# Side-chain preferences at a minibinder interface with a tetratricopeptide repeat protein

The surface covered by the binder lay mostly along the helices of a bacterial tetratricopeptide repeat family protein and extended into the loops between them. It presented a mixture of nonpolar, amide and charged side chains to an 81-residue minibinder.

Target sequence: MKNLINTAIVSLALLISNYALANFQDGLDAYNKQDYTAAFKEWQPLAKQGNADAQNNLGAMYANGKGTSKDAKQAVYWYQKAAAQENTGAQYNLGVMYTNGKGVSKDAKQAVYWYKKAAEQGYAGAQYNLGVMYANGEGALQDLSKAKYWIKKAYEGGNARAKEALGAFEL

Starting binder sequence: MILDGDGDDENNGDDYSEEEMKEFKEMVKEIREFIKENGDDVEKLEKKMKELLKKYPEQFSFPINALFNIRLAKYKEEKEQ

Structure prediction before any mutation:
């Protein structure tokens, strides 16, 4: 009796996991075909169930009005959920939303916080933006050593803007 | 796959078009050459920064500020010796 119940629980968990993977990929396939309505339909329930990649992608779809009406507040809502799960893209995107005051009030300190989280995970775009914010003293005390460090990391990660700007930091 | 959040916001370091990247390269070159020749003249540096903030798209404002702030901070350090 107990072994049959445990086997059923494990089998159901595997079925649910495989179903979630298939639905996420269906969303990707639809998105790549520019069927944004279908992509939104696939990712919305996954995002509600806590899938961090789906939450980030839903946030981006709201931010750009793809598969739904453009809604920066909804974008921030879903980015916040994904970023809280350490989703690197969502951490970066949330930093951008705070930088520009889209869906939230402009807040350079919050932007630095979220860029730093993404930058520590190796996201080159966040590393570049974090470095620029240290250079400007925006959201953090001006610190040219930290600016140089993060711009160099962004360059090593292939960020095109860092490649062009790096000479000014005198590697 | 990680989707970009706002296609209208060019603060994403990886999403410059070829034309935008070309303009960014020209801007960086212009700033470096100006600083090389005028880096000890704070008034010229500040005037040029304001000029370039008007000349280039708003998405370049952060890099423009950063490049001039680096030189202005170095100038301050040199004067404190």
């Amino acid at each position: 009796m107990k072994n049959l119940i445990n086997t059923a629980i494990v089998s159901l968990a595997l079925l649910i996991s495989n179903y979630a993977l298939a639905n996420f990929q269906d969303g990707l396939d639809a998105y790549n075909k520019q069927d944004y309505t279908a992509a939104f339909k696939e990712w919305q329930p996954l995002a509600k169930q806590g899938n961090a990649d789906a939450q980030n992608n839903l946030g981006a779809m709201y931010a750009n009005g793809k598969g739904t009406s453009k809604d920066a507040k909804q974008a921030v809502y879903w980015y916040q959920k994904a970023a809280a799960q350490e989703n690197t893209g969502a951490q970066y995107n949330l930093g951008v939303m705070y930088t520009n005051g889209k869906g939230v009030s402009k807040d350079a300190k919050q932007a630095v916080y979220w860029y730093k989280k993404a930058a520590e995970q190796g996201y080159a775009g966040a590393q570049y933006n974090l470095g620029v914010m240290y250079a400007n003293g925006e959201g953090a005390l001006q610190d040219l050593s930290k600016a140089k460090y993060w711009i160099k990391k962004a360059y090593e990660g292939g960020n095109a803007r860092a490649k062009e700007a790096l000479g000014a930091f005198e590697l | 796959m990680i989707l970009d959040g706002d296609g209208d916001d060019e603060n994403n370091g990886d999403d410059y078009s070829e034309e935008e990247m070309k303009e960014f390269k020209e801007m960086v070159k212009e700033i470096r050459e100006f600083i090389k020749e005028n880096g000890d003249d704070v008034e010229k540096l500040e005037k040029k920064m304001k000029e370039l903030l008007k000349k280039y798209p708003e998405q370049f404002s952060f890099p423009i500020n950063a490049l001039f702030n680096i030189r202005l901070a170095k100038y301050k350090e040199e004067k404190e010796q």

All structures and mutational effects described here came from computation, and none was measured experimentally. Each design was compared with the parent sequence, meaning the best design up to that point. Mutations always refer to the binder.

## The N-terminal loop and the helical face

Introduced into the starting binder, E10W was predicted to be a neutral change for binding. The loop glutamate had no steady partner, whereas tryptophan lay against target A63, K70, A72, M97 and K102 and made a backbone hydrogen bond to target N100. The cost of ordering a flexible loop may have offset these contacts, and the mutation was not kept.

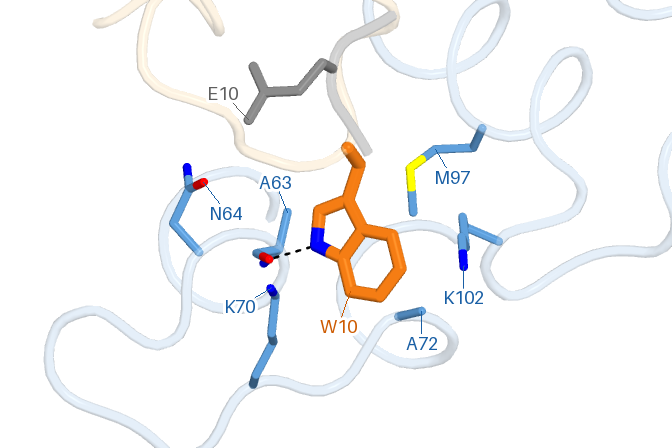
E10W near target A63, K70, M97 and K102, with the old binder overlaid on the new pose, the old side chain gray, the new one orange and target residues blue. Each close-up shows one of several predicted models, with close polar atoms joined by dashes; the text counts only contacts that most of the models share.

For R32F, the computed consequence was a large improvement in binding. In binder helix 1, arginine had rested against target G167 alone, while phenylalanine also reached A168 and L171, a nonpolar patch that probably suited a ring better than a charge. Binder K36 and R71 gained contacts with target L171, binder L67 moved from target A168 to A165, and binder Y16 lost its hydrogen bond to target R161. This design became the parent sequence.

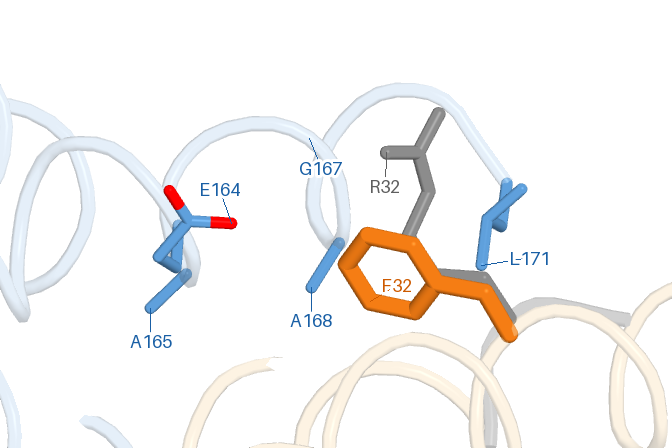
R32F beside target G167, A168 and L171.

Given I70W, the binder was expected to bind the target far worse. The helix 3 isoleucine had sat among target A135, L144, A168 and F169, and the variant could not be placed reliably on the target. Tryptophan was presumably too bulky for this hydrophobic site, and isoleucine was retained.

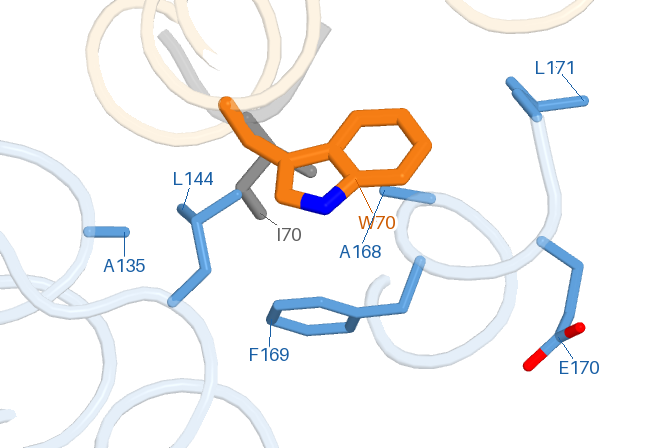
I70W overlaid on the parent pose, with target A135, L144, A168 and F169.

The double mutant Y16A and P63M was classified as strongly reducing predicted affinity and was set aside. Binder Y16 had leaned on target R161, while binder P63, in helix 3, had only grazed target Y128. No dependable complex emerged, and loss of the loop tyrosine could not be separated from added bulk at position 63.

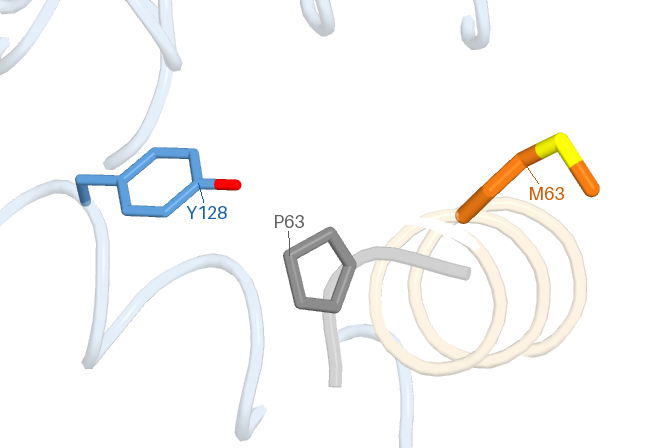
P63M overlaid on the parent pose, with target Y128.

The binder was altered by Y16G and N69V, and its modelled grip was greatly loosened. Glycine removed the ring that had met target R161, and valine could not supply the hydrogen bond from binder N69, in helix 3, to target N136. The binding arrangement was uncertain and either loss might have been responsible. Neither mutation was kept.

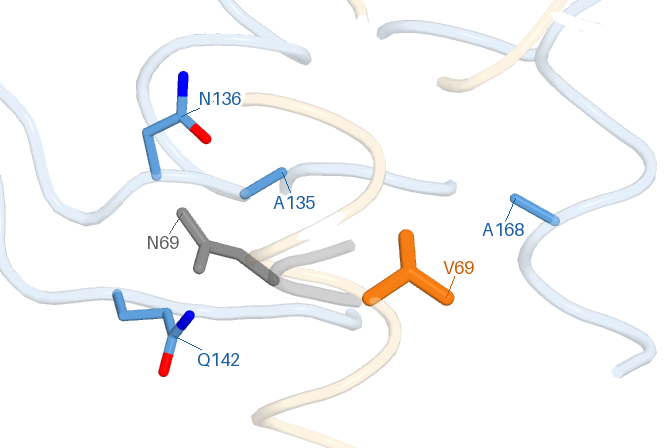
N69V overlaid on the parent pose, with target A135, N136 and Q142.

The F24Q variant showed greatly reduced predicted binding. In helix 1, F24 had lain against target R161 and E164, whose side chains offer nonpolar carbon stems beneath their charged tips. Glutamine, which gave no trustworthy placement, probably covered this surface poorly, and phenylalanine stayed.

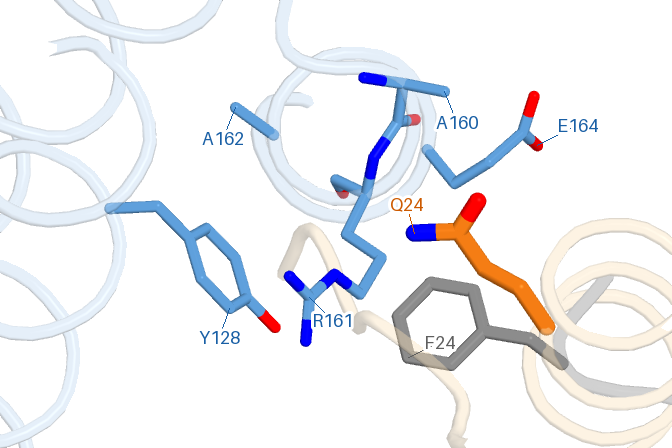
F24Q overlaid on the parent pose, with target Y128, R161 and E164.

## The binder's N-terminus and the contacts around target R161 and N136

Introduced into the parent sequence, D4Y was a predicted improvement for binding and was carried forward. Aspartate had only brushed target A60, N64 and N93. Tyrosine packed against target Y92 and Y123, hydrogen-bonded to the latter and made a backbone hydrogen bond to target N64. Aromatic packing may have helped, as may new hydrogen bonds from binder M1, G5 and D6.

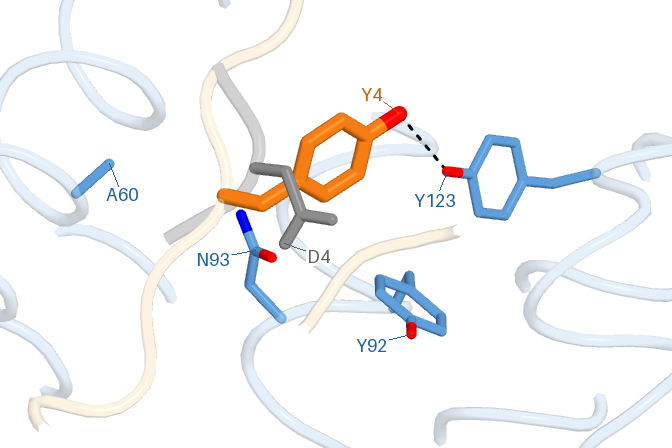
D4Y among target A60, Y92, N93 and Y123.

The consequence of F24Y was much worse computed binding, so it was not adopted. The ring still met target R161 and E164 and added a hydrogen bond to the R161 backbone. Binder F62, however, lost its contacts with target N136 and E138 while gaining one with N129. Accommodating the hydroxyl may have disturbed the neighbouring interface.

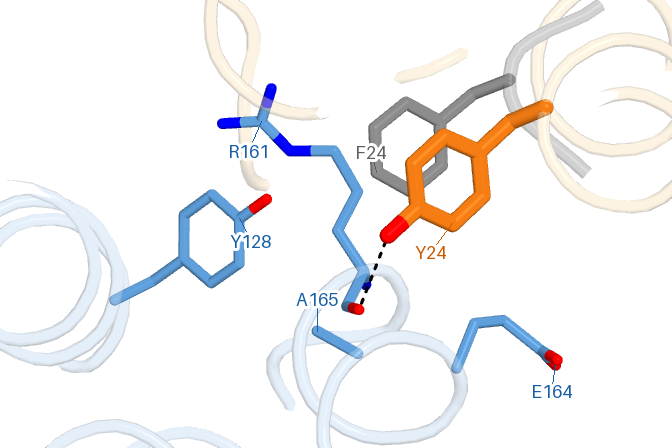
F24Y beside target Y128, R161, E164 and A165.

Given G7E and F62P together, the binder was expected to bind better, and both entered the parent sequence. Binder G7 had formed backbone hydrogen bonds with target A63 and K70, whereas glutamate merely skimmed N64 and K66. In helix 3, proline kept the backbone hydrogen bond to target N136 but gave up packing against E138. Binder G5 and D6 also lost interactions, so the contacts did not explain the gain.

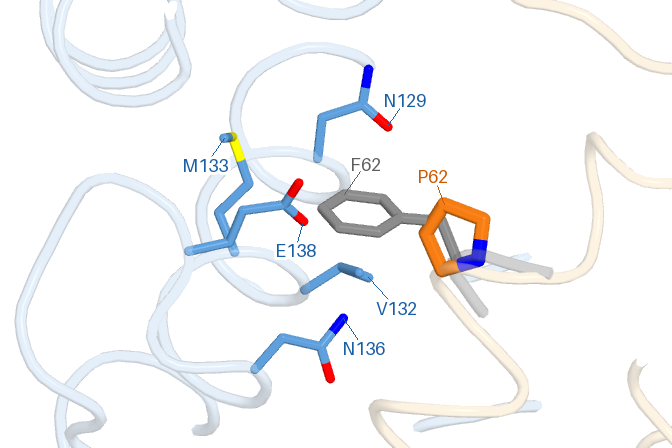
F62P near target V132, N136 and E138.

The I2L and I35V mutant was classed as strongly affinity-reducing in the prediction and was dropped. Leucine settled against target G89, which isoleucine had scarcely reached, but the shorter valine in helix 1 lost touch with target L171. Binder K36 and R71 also let go of that residue, and binder A73 left target L144. These losses plausibly outweighed gains such as a salt bridge from binder E7 to target K66, although neither mutation was tested alone.

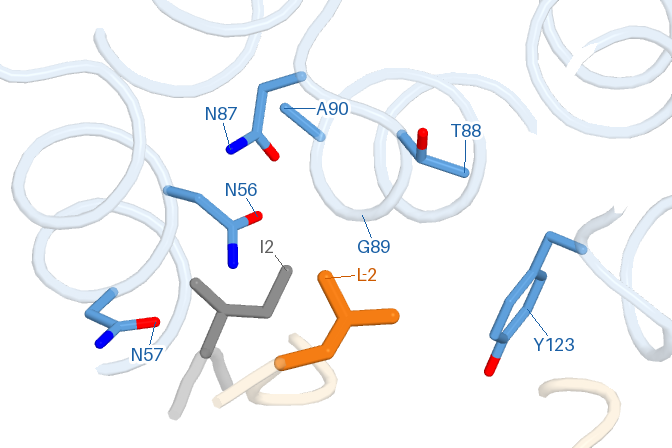
I2L near target N56, N57 and G89.

Altering the binder by L3Y and P63A tightened its predicted grip, and both mutations were carried forward. Binder L3 had packed against target Y31, W43, N57 and A60, yet tyrosine found no lasting partner. Alanine, like proline, only grazed target Y128, and binder Y4 lost its packing against target Y123. The contacts offered no reason for the improvement.

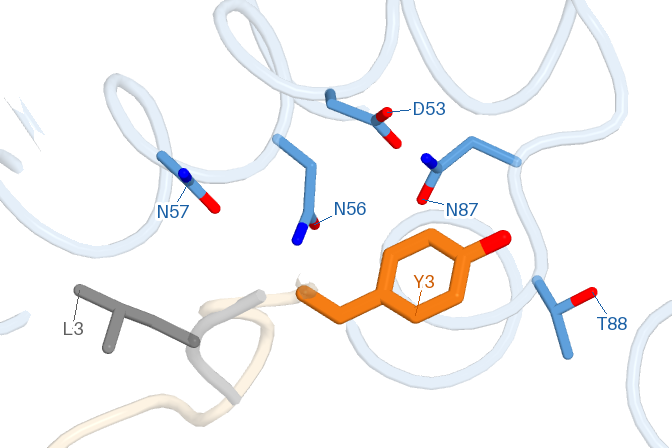
L3Y near target D53, N56 and N57, with the old binder overlaid on the new pose.

The D8E variant showed essentially unchanged predicted binding and was not retained. Aspartate had made marginal contact with target K66, and the longer glutamate had no steady partner, consistent with an acid facing mostly solvent. Binder D14 lost its packing against target Y92 without evident cost.

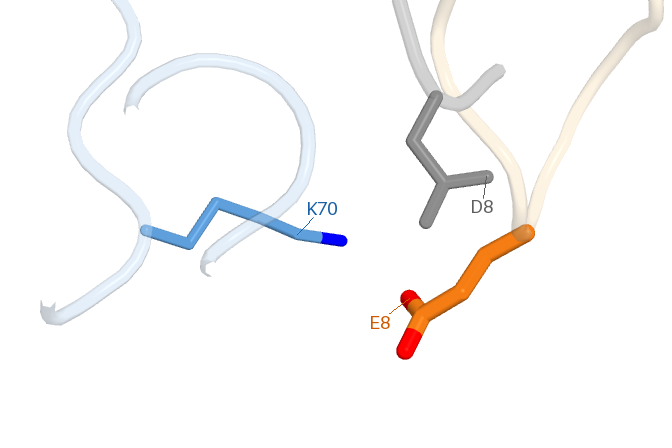
D8E near target K70, with the old binder overlaid on the new pose.

## Helices 1 and 3 and the flanking loop

Introduced into helix 1, M21D was a large setback for predicted binding and was rejected. Methionine had covered target A160 and R161, whereas aspartate formed a salt bridge with R161. The charge pair apparently could not repay the lost packing and the cost of removing water from a carboxylate.

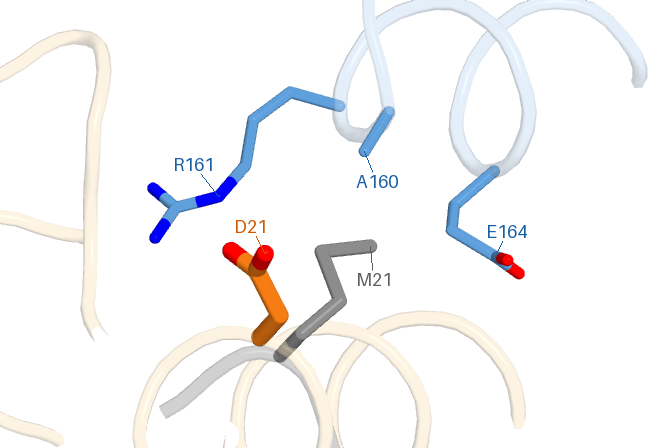
M21D beside target A160, R161 and E164.

For F24Y combined with A73S, computed binding worsened, and the parent sequence stood. Tyrosine kept the packing of phenylalanine and added hydrogen bonds to target Y128 and the R161 backbone. Serine in helix 3 touched target L144 as alanine had, but binder I70 lost contact with target A135. The result agreed with that of F24Y alone, though the contribution of A73S remained unresolved.

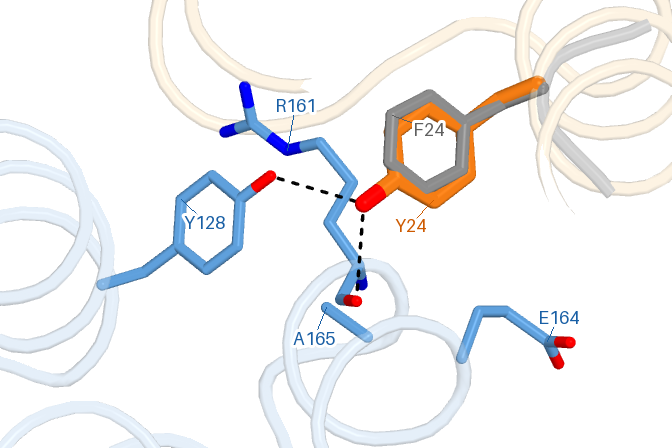
F24Y with target Y128, R161, E164 and A165.

With E7R and I70R, the binder was expected to bind far worse, and neither was kept. Binder E7 had no steady partner, while I70 had nestled among target A135, A168 and F169. The variant had no reliable placement. A charge in that hydrophobic site seemed the likelier cause, but it was not isolated.

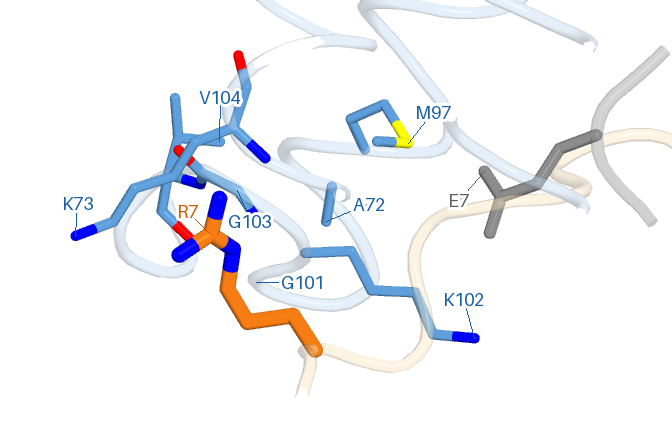
E7R overlaid on the parent pose, with target K73, M97 and K102.

The Y4Q mutant was classified as strongly reducing computed affinity, so tyrosine remained. In this parent sequence, binder Y4 only brushed target N64, whereas glutamine packed against target Y31 and N57, and binder K74 gained contact with target L171. The loss was not apparent from these contacts.

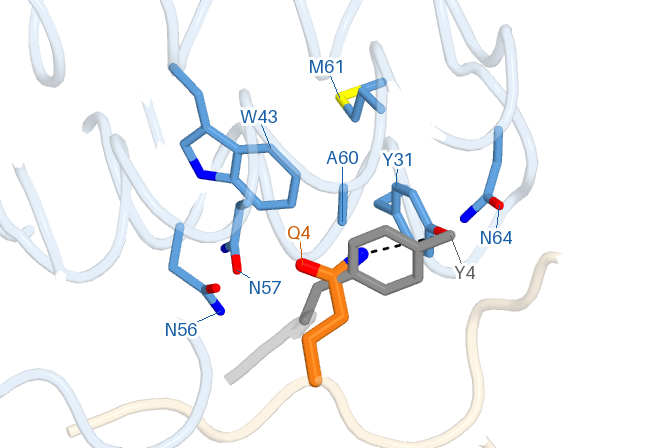
Y4Q near target Y31, N57 and N64.

The binder was altered by D8F and D14F, which greatly loosened its modelled grip, and the pair was discarded. Binder F8 exchanged a marginal contact with target K66 for packing against Y31, W43, N57 and A60. Binder D14 had engaged target Y92 and Y123, hydrogen-bonding to the latter, but F14 met target V96 instead. The binder shifted, separating its K36 from target L171 and its I70 from target A168, which suggested that the new loop contacts came at the expense of the helices.

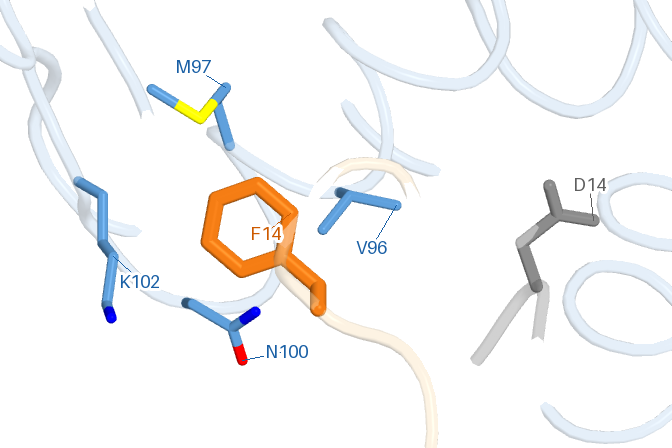
D14F near target V96, M97 and N100, with the old binder overlaid on the new pose.

The K74Y variant showed much weaker predicted binding and was not kept. The helix 3 lysine had hydrogen-bonded to the backbone of target F169, whereas tyrosine only rested against that residue. Despite new contacts from binder Y4, Y16 and N69, binder K36 and A73 lost target L171 and L144, respectively. A slender, flexible donor probably fitted this edge better than a ring.

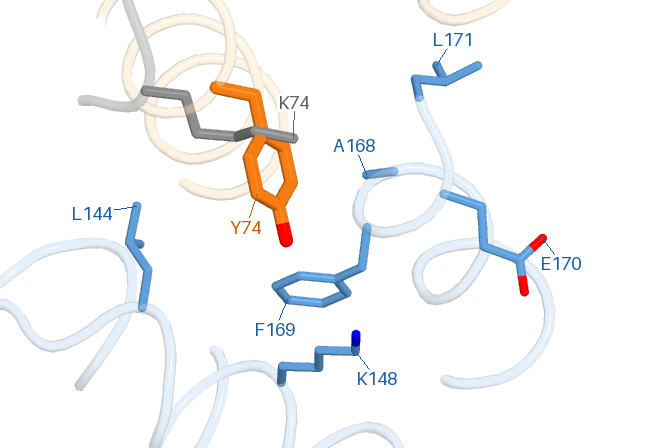
K74Y beside target L144, F169 and L171.

## The interface as a whole

The best design overall carried L3Y, D4Y, G7E, R32F, F62P and P63A. It was predicted to bind far better than the starting binder, and its interface was modelled with confidence.

Final binder sequence: MIYYGDEDDENNGDDYSEEEMKEFKEMVKEIFEFIKENGDDVEKLEKKMKELLKKYPEQFSPAINALFNIRLAKYKEEKEQ

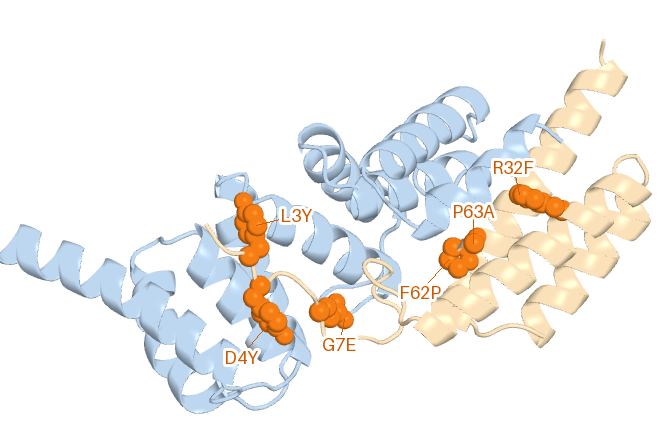
The final complex, with the target pale blue, the binder pale orange and side chains that differ from the start as orange spheres.

The predictions favored an interface carried by binder helices 1 and 3. In helix 1, they favored nonpolar M21 and F24 against the target surface formed by A160, R161 and E164, and phenylalanine at position 32 over target G167, A168 and L171, with binder I35 and K36 alongside. In helix 3, they favored a compact hydrophobic residue at position 70 and a flexible hydrogen-bond donor at 74. Hydrogen bonds from binder P62, A66 and N69 to target N136 completed this face.

In the binder loop, tyrosine was preferred at position 4, while D14 and Y16 held contacts whose importance was tested only in combinations. Additional loop contacts were a poor guide to predicted binding. The changes to avoid, according to the predictions, were polar groups at binder positions 21 and 24, even where they formed new bonds, a bulky ring or probably a charge at 70, and combinations that drew the helices away from target L171.